Side-chain replacements in a minibinder directed at a Streptomyces protease

The surface covered by the binder consisted largely of loops, with short stretches of helix and strand, and mixed exposed prolines and leucines with charged and polar side chains. It belonged to the nickel-type superoxide dismutase maturation protease of Streptomyces, represented by a sequence that may be only one domain. All structures and binding outcomes described here were computed, not measured.

Target sequence: MGEQGRETRAPFGIAEVTGRSMYPTLRHGDQLLVHHGAELRPGDVAVLRHPLQQDLLIVKRLAEHRAGGWWVLGDNPDGEVVDSRAFGPVPDELVLARVRARYRPMLPGRRRTPLYVASWAVSALRPVSTDRSVSRRLRAR

Starting binder, 79 residues: MGYRLAVVVGGVWYFPPQIPKSDEEYVEALREVRRIMREELGIRSYRIEVFYIEDEESLRRALREIRRLARRYGLRLRR

A model of the two together, with the target as the first chain:
Amino acid sequence: MGEQGRETRAPFGIAEVTGRSMYPTLRHGDQLLVHHGAELRPGDVAVLRHPLQQDLLIVKRLAEHRAGGWWVLGDNPDGEVVDSRAFGPVPDELVLARVRARYRPMLPGRRRTPLYVASWAVSALRPVSTDRSVSRRLRAR
Amino acid sequence: MGYRLAVVVGGVWYFPPQIPKSDEEYVEALREVRRIMREELGIRSYRIEVFYIEDEESLRRALREIRRLARRYGLRLRR
């Protein structure tokens, strides 16, 4: 999953979601408002640099902070998600920005009927919420 | 239980001496590998492979997989 965003001194940036690891929270093609330098808490969704693949950015939910790193999980329940269960905790310095909101563009090639446009307008821009239950579920296992 | 790291550069596998046994040691090992590769060697095109070792059988499986990948892609093993 790749993301493009500003890594400069600007506090906010835009990144694009590819892949399905955060479905249904995020979908392929979503554009993310990311907040650089934001305080990070368990349950937040964040953009991070993949710890093992040097030029890959990914988006995951922060589940638990562990000794200088974050255990991160994908939201997709379907079991094929590559996250900390495969690559371990992510060093703090590789967690780059908190995701605040997602914008979901109209699907290309879809007929733009009034019903579709109205549906899109209601749901295109949404905040991305902290889900603190992820850390409790991880511990309770 | 622990992690075994390998750094792969241009199809060549290098095995750093760090053998972390905890999540904390693993994070520190990743930091050190990334620092060395970028700051000391100036190498930016590489990846890290990680094998989670629970016991001796897991170690044997990891070594078989490393050898399989090396043969399939014509990679040369160092160490």

In the starting model, the binder's first helix lay across target residues Arg66 to Gly68 and Phe87 to Leu94. Its fourth strand and the preceding loop met target Leu52 to Asp55. Each step altered the reference, meaning the best design up to that point, and was compared with it. Residues belong to the binder unless assigned to the target.

Step 1. With Tyr3Arg+Arg34Ile present, the binder's hold on the target was predicted to loosen greatly. No reliable pose emerged, and the starting design remained the reference. Tyr3, in the first strand, had only grazed target Pro89. Arg34, in the first helix, had hydrogen-bonded to target Gln54 and rested on target Leu94, although it lay near the like charge of target Arg49. Isoleucine could not supply that side-chain bond, but either replacement could have caused the loss.

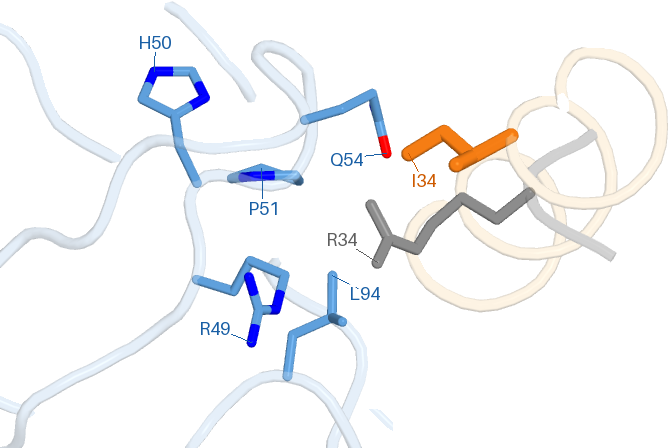
Arg34Ile, overlaid on the earlier pose near target Arg49, Gln54 and Leu94, with the old side chain gray, the new one orange and target residues blue. Dashes in these pictures mark polar contacts in a single prediction; some don't hold up in repeat predictions, and the text doesn't count them.

Step 2. The interface of Pro16Asp+Phe51Tyr was predicted to be better than that of the reference. Neither position 16, in a loop, nor position 51, in the fourth strand, touched the target steadily before or after, so the contacts did not explain the gain. Both replacements were carried forward.

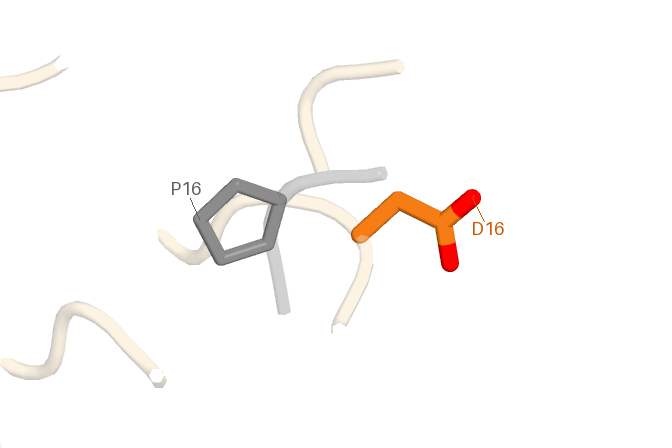
Pro16Asp, with no target residue near enough to be drawn.

Step 3. The computed outcome of Arg47His+Ile48Thr was a loss, and the pair was discarded. In the fourth strand, His47 packed against target Gln53, which arginine had only brushed. Thr48 retained both the backbone hydrogen bond and the packing that isoleucine had made with target Leu52. A smaller, more polar side chain may have suited that leucine less well, although the two replacements were not separated.

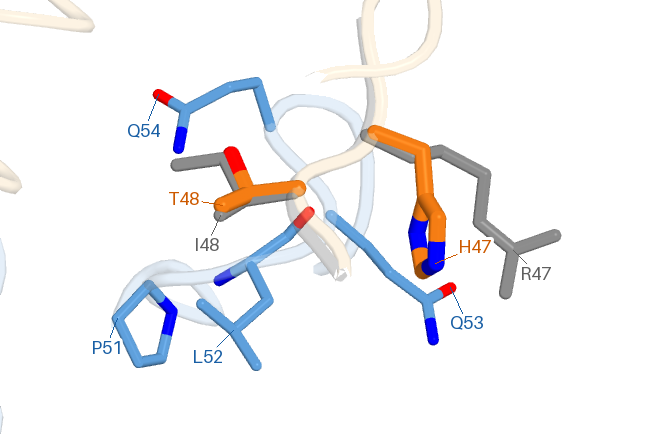
Arg47His and Ile48Thr beside target Pro51, Leu52, Gln53 and Gln54.

Step 4. For Arg44Asn+Ile48Phe, the binding prediction was a loss, leaving the reference unchanged. Loop position 44 remained in marginal contact with target Gln54 and Asp55. Phe48 kept the backbone bond and packing with target Leu52 and also reached target Pro51. The added contact thus did not yield a better design, and the contacts offered no clear cause.

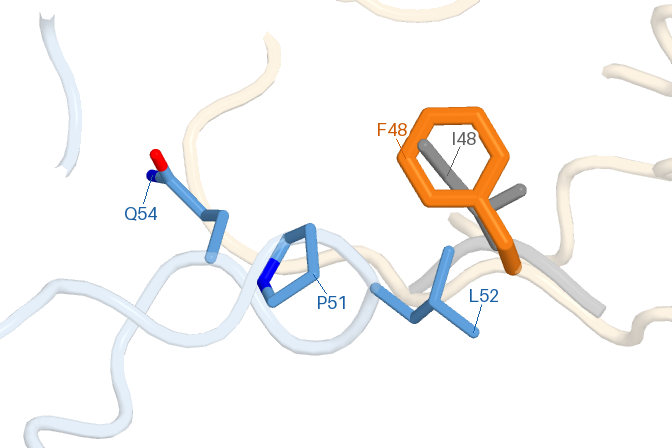
Ile48Phe beside target Pro51, Leu52 and Gln54.

Step 5. Tyr26Arg+Val27Thr was examined next: predicted binding worsened sharply, and the variant, which could not be placed with confidence, was dropped. In the first helix, Tyr26 had hydrogen-bonded to the backbone of target Phe87 and lain over target Gly88 and Pro89. Val27 had covered target Pro89 and Pro91. A charged and a polar side chain were probably poor partners for this largely nonpolar patch.

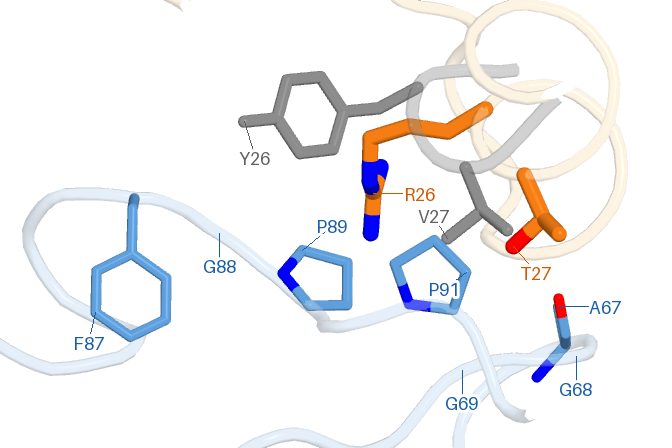
Tyr26Arg and Val27Thr, overlaid on the earlier pose near target Phe87, Gly88, Pro89 and Pro91.

Step 6. When Arg31Phe+Ser45Asp was introduced, the modelled hold weakened greatly and no dependable pose remained. Helical Arg31 had formed a salt bridge with target Glu93 and a hydrogen bond to the backbone of target Gly68, neither available to a phenyl ring. Ser45, in the loop, had hydrogen-bonded to target Asp55, which an aspartate might repel. The contributions could not be distinguished, and neither replacement was kept.

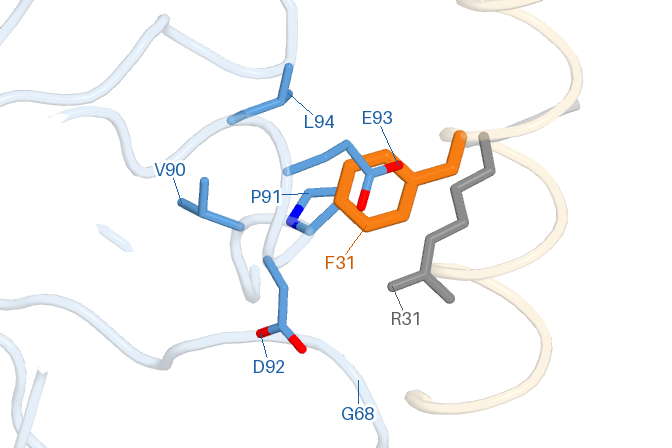
Arg31Phe, overlaid on the earlier pose near target Gly68, Pro91 and Glu93.

Step 7. Arg34Asn+Arg47Pro gave a predicted interface far worse than that of the reference, with an uncertain pose, and was set aside. Asparagine may have been too short to reproduce the contacts of Arg34 with target Gln54 and Leu94. Arg47 had contributed little direct contact, but proline lacks a backbone amide hydrogen and could have distorted the strand just where Ile48 paired with target Leu52.

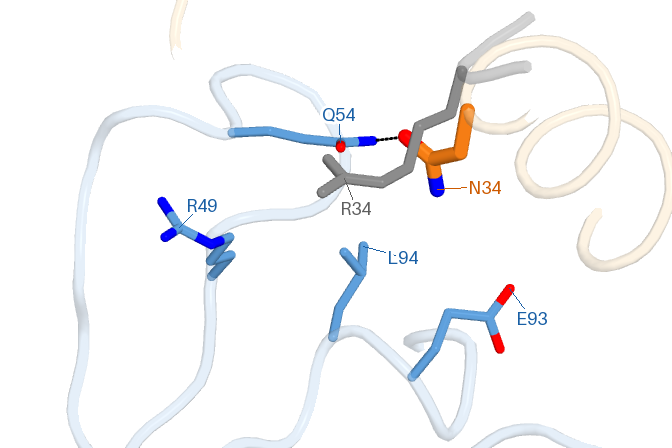
Arg34Asn near target Arg49, Gln54, Glu93 and Leu94.

Step 8. The result of Leu30Ala+Arg31Leu for predicted engagement was a large loss, and the reference stood. No pose was well supported. Alanine removed most of the side chain that had packed on target Pro91, while leucine at the adjacent helical position could not form the salt bridge to target Glu93 or the bond to target Gly68. This pair alone did not show which change mattered.

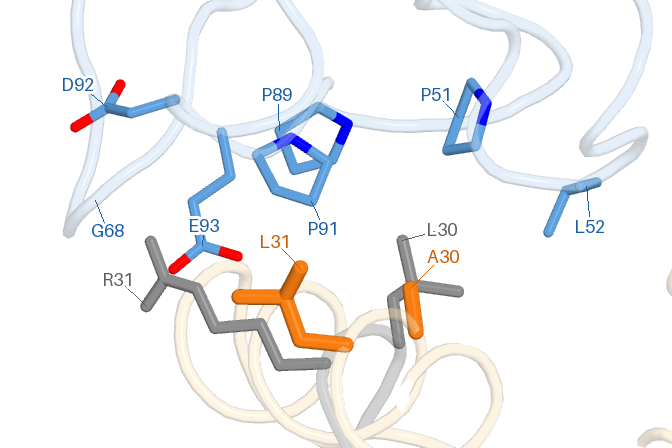
Leu30Ala and Arg31Leu near target Gly68, Pro89, Pro91 and Glu93.

Step 9. The computed call for Asp23Trp+Tyr26Met was a large loss, again without a trustworthy pose, and the pair was rejected. Asp23, early in the first helix, had formed a salt bridge with target Arg66 and packed on target Pro89. Tryptophan exchanged its charge for bulk, and methionine lacked the ring and hydroxyl with which Tyr26 had met target Phe87 to Pro89. Either might have unseated the helix.

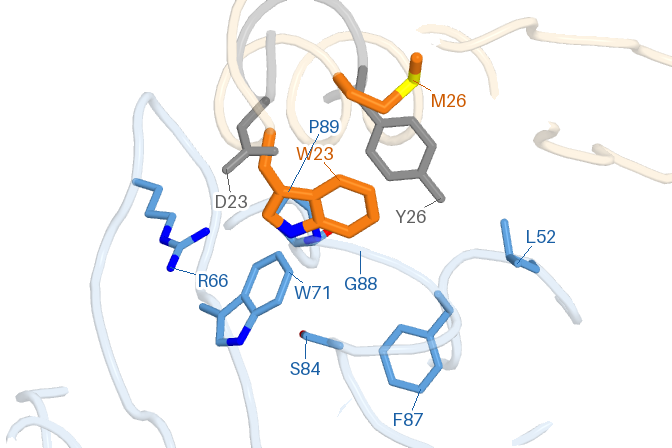
Asp23Trp and Tyr26Met, overlaid on the earlier pose near target Arg66, Phe87, Gly88 and Pro89.

Step 10. With Asp23Glu+Tyr52Ile, predicted binding held at about the same level, and the reference was retained. Glu23 preserved the salt bridge with target Arg66 and the packing on target Pro89, suggesting that a longer acidic side chain was tolerated. Binder position 52, in the fourth strand, made no steady contact as either residue.

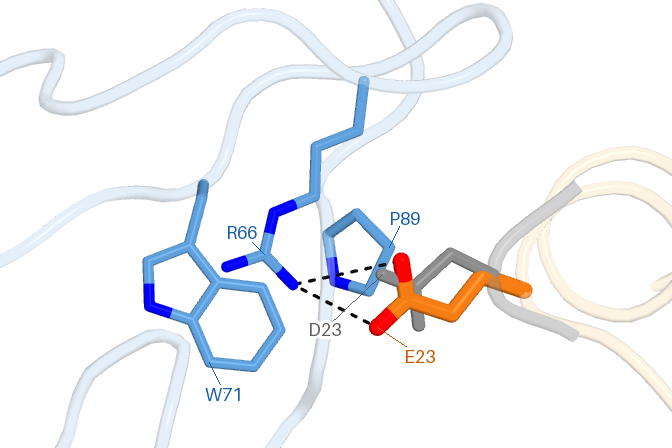
Asp23Glu beside target Arg66, Trp71 and Pro89.

Step 11. Given Leu30Phe+Ser45Asn, the hold on the target was expected to loosen severely. The variant had no convincing pose and was not pursued. A rigid ring may have fitted poorly where Leu30 had met target Pro91, or the longer asparagine may have disturbed the hydrogen bond from position 45 to target Asp55.

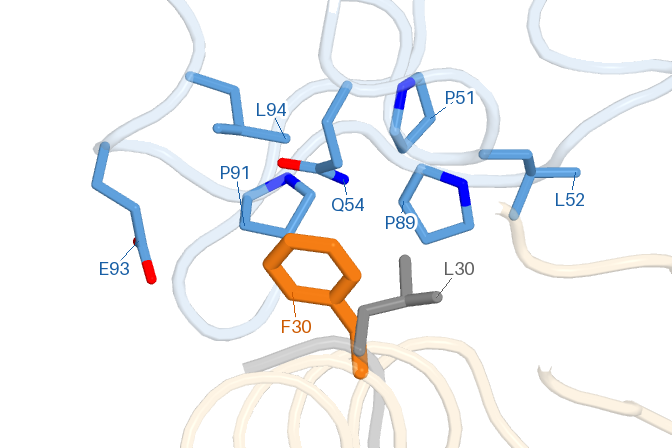
Leu30Phe near target Pro51, Leu52, Pro89 and Pro91.

Step 12. The modelled interface for Ile48Lys was far worse than that of the reference, which stayed in place. This replacement alone left the pose undetermined. Lysine could in principle make the same backbone bond to target Leu52, so the loss more plausibly arose from putting a flexible, charged side chain where a compact hydrophobic one had packed.

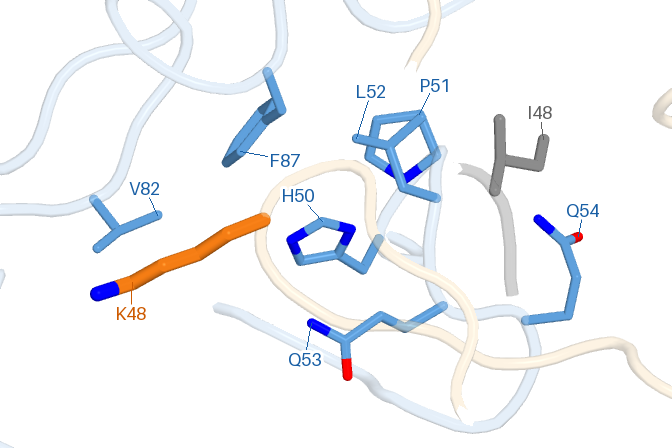
Ile48Lys, overlaid on the earlier pose near target Pro51, Leu52, Gln54 and Phe87.

Step 13. The predicted effect of Ile48Trp on engagement was a loss, and isoleucine was kept. Trp48 maintained the backbone bond and packing with target Leu52, but nearby Val50 lost its contact with that leucine. The large ring may have shifted the strand. Together with the threonine, phenylalanine and lysine variants, this suggested that both size and hydrophobicity mattered at position 48.

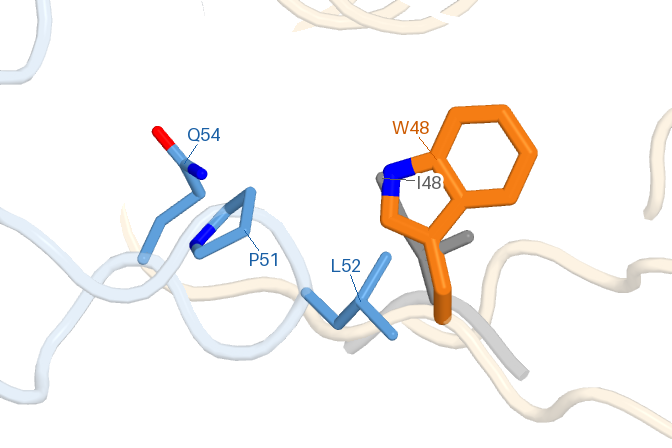
Ile48Trp beside target Pro51, Leu52 and Gln54.

Step 14. For Pro20Leu+Arg34Tyr, the binding prediction was a gain, and this design became the reference. Position 20, in the third strand, made no steady contact before or after. Tyr34 hydrogen-bonded to the backbone of target Pro51 and packed on target Pro51, Gln54 and Leu94, although Tyr46 lost its hydrogen bonds to target Gln54. Removing the positive charge beside target Arg49 may have helped, but an indirect contribution from Leu20 could not be excluded.

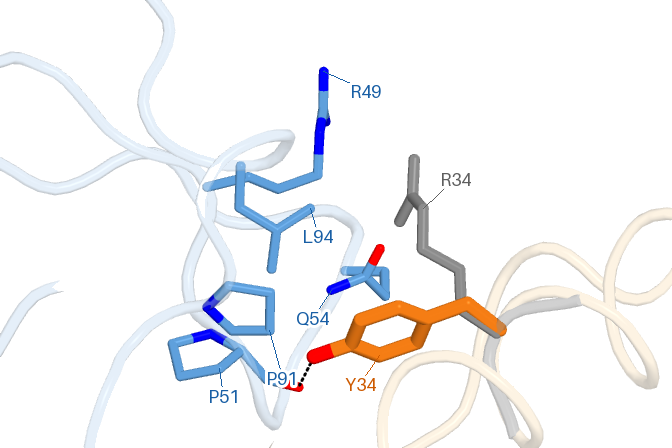
Arg34Tyr among target Arg49, Pro51, Gln54 and Leu94.

Step 15. Tyr34Gln was then assessed: computed binding stayed about the same, and tyrosine was retained. Gln34 only skimmed target Gln54, Glu93 and Leu94, so the ring's more extensive contacts appeared dispensable. Both residues were uncharged, consistent with a benefit from relieving repulsion. Neutrality was no guarantee, however, since the isoleucine and asparagine variants had fared badly alongside other replacements.

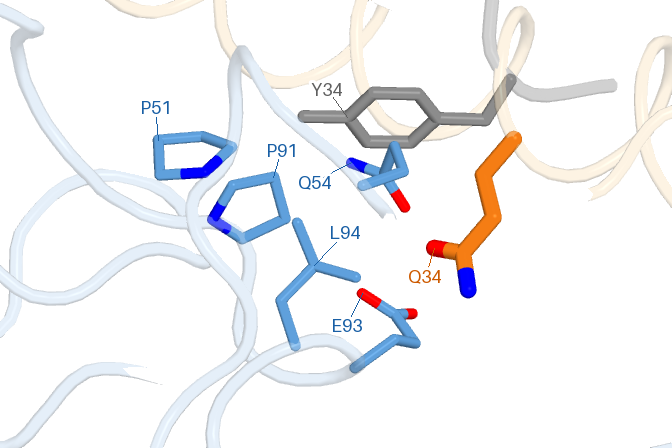
Tyr34Gln near target Pro51, Gln54, Glu93 and Leu94.

Step 16. With Arg31Leu alone, the hold on the target was predicted to tighten greatly, and the variant became the reference. Leu31 gave up the salt bridge to target Glu93 and the bond to target Gly68, and packed on target Pro91 and Glu93. The backbone of Leu30 gained a hydrogen bond to target Gln54, and Tyr34 exchanged its contacts with target Pro51 for hydrogen bonding and packing with target Arg49. A compact nonpolar side chain probably seated the helix better. This cast suspicion on Leu30Ala in step 8, although the background had since changed.

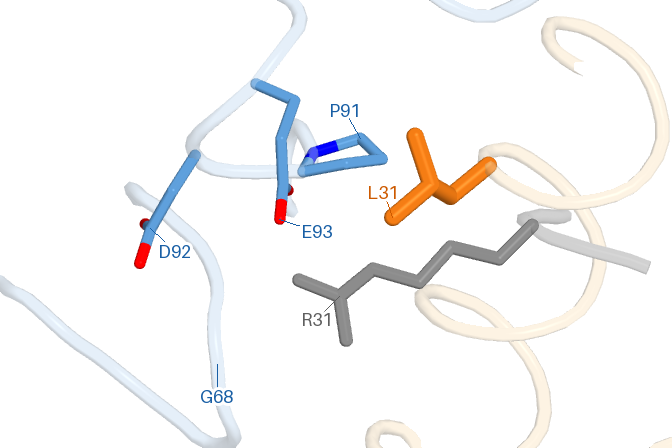
Arg31Leu beside target Gly68, Pro91, Asp92 and Glu93.

Step 17. The interface predicted for Tyr26Thr was far worse than that of the reference, and tyrosine stayed. No credible pose was obtained. Although threonine also carries a hydroxyl, it was probably too short to reach the backbone of target Phe87 or to cover target Gly88 and Pro89. This single replacement showed the importance of Tyr26 that steps 5 and 9 had only suggested.

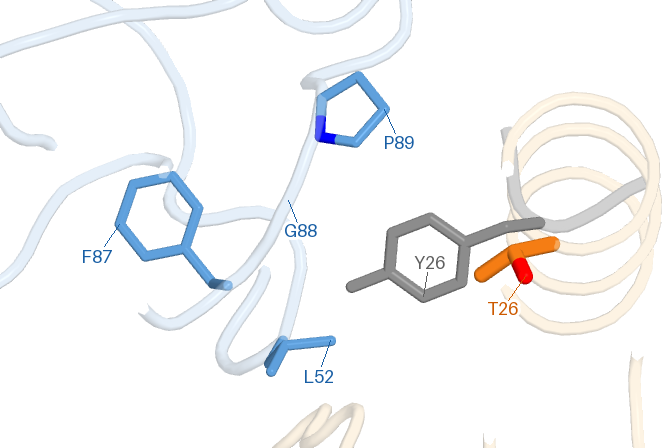
Tyr26Thr, overlaid on the earlier pose near target Phe87, Gly88 and Pro89.

Step 18. The modelled outcome of Asp23Leu+Arg44Pro was a large loss, with no reliable placement, and the pair was discarded. In this reference, Asp23 packed on target Pro89 without its earlier salt bridge, and Arg44 only brushed target Asp55. These modest contacts did not readily explain the result. Proline may have constrained the loop, or position 23 may have favored an acidic residue.

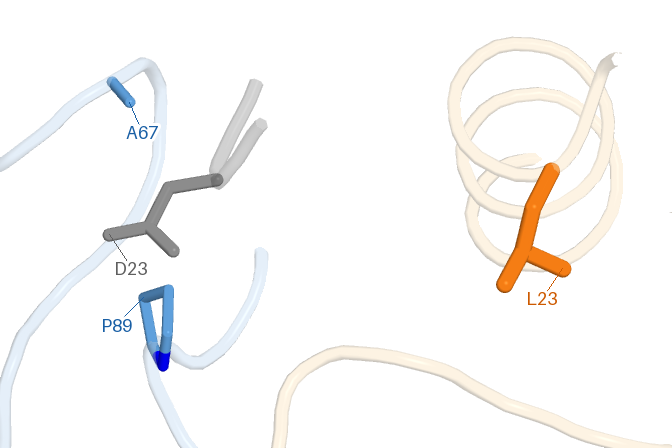
Asp23Leu, overlaid on the earlier pose near target Ala67 and Pro89.

Step 19. The binding prediction for Leu30Phe+Arg44Val was a large loss, and the reference was unchanged. The pose was again unresolved. Leu30 had packed on target Pro91 and bonded through its backbone to target Gln54, whereas Arg44 had been peripheral. Phe30 had now accompanied two different replacements with the same result, making poor accommodation of the ring the likelier cause, though it was never tested alone.

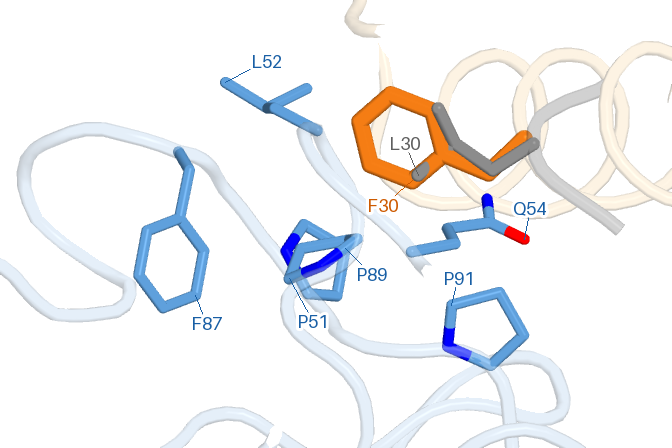
Leu30Phe near target Leu52, Gln54, Pro89 and Pro91.

The best design overall was that of step 16, carrying Pro16Asp+Pro20Leu+Arg31Leu+Arg34Tyr+Phe51Tyr. Its interface was modelled with confidence, and its predicted binding was far better than that of the starting design.

Final sequence: MGYRLAVVVGGVWYFDPQILKSDEEYVEALLEVYRIMREELGIRSYRIEVYYIEDEESLRRALREIRRLARRYGLRLRR

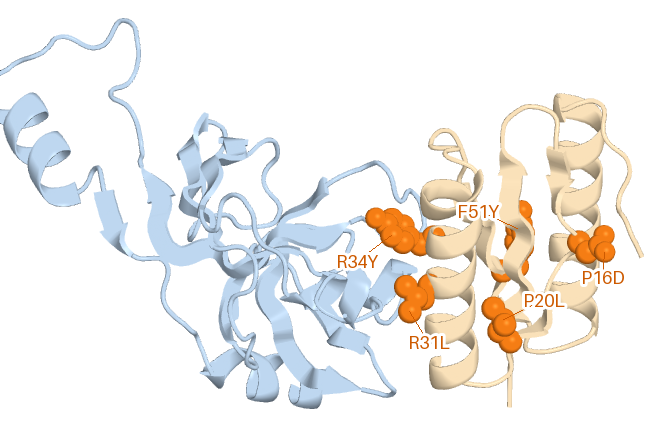
The whole final complex, with the target pale blue, the binder pale orange and side chains differing from the start shown as orange spheres.

The predictions favored a helix presenting nonpolar side chains to target Pro89 and Pro91. Tyr26 supplied a ring and a hydrogen bond to the backbone of target Phe87, and Val27, Leu30 and Leu31 completed the packing. At position 31, leucine was preferred even to a salt-bridging arginine. Position 34, near target Arg49, accepted uncharged tyrosine or glutamine, and position 23 accepted either acidic residue. On the strand, the models favored Ile48, pairing with the backbone of target Leu52 and packing on it alongside Val50.

The predictions argued most directly against shortening Tyr26 to threonine and against charge or bulk at position 48. Less certainly, because the replacements came in pairs, they disfavored shrinking or enlarging Leu30, placing hydrophobic residues at position 23, altering Ser45, and introducing proline at position 44 or 47.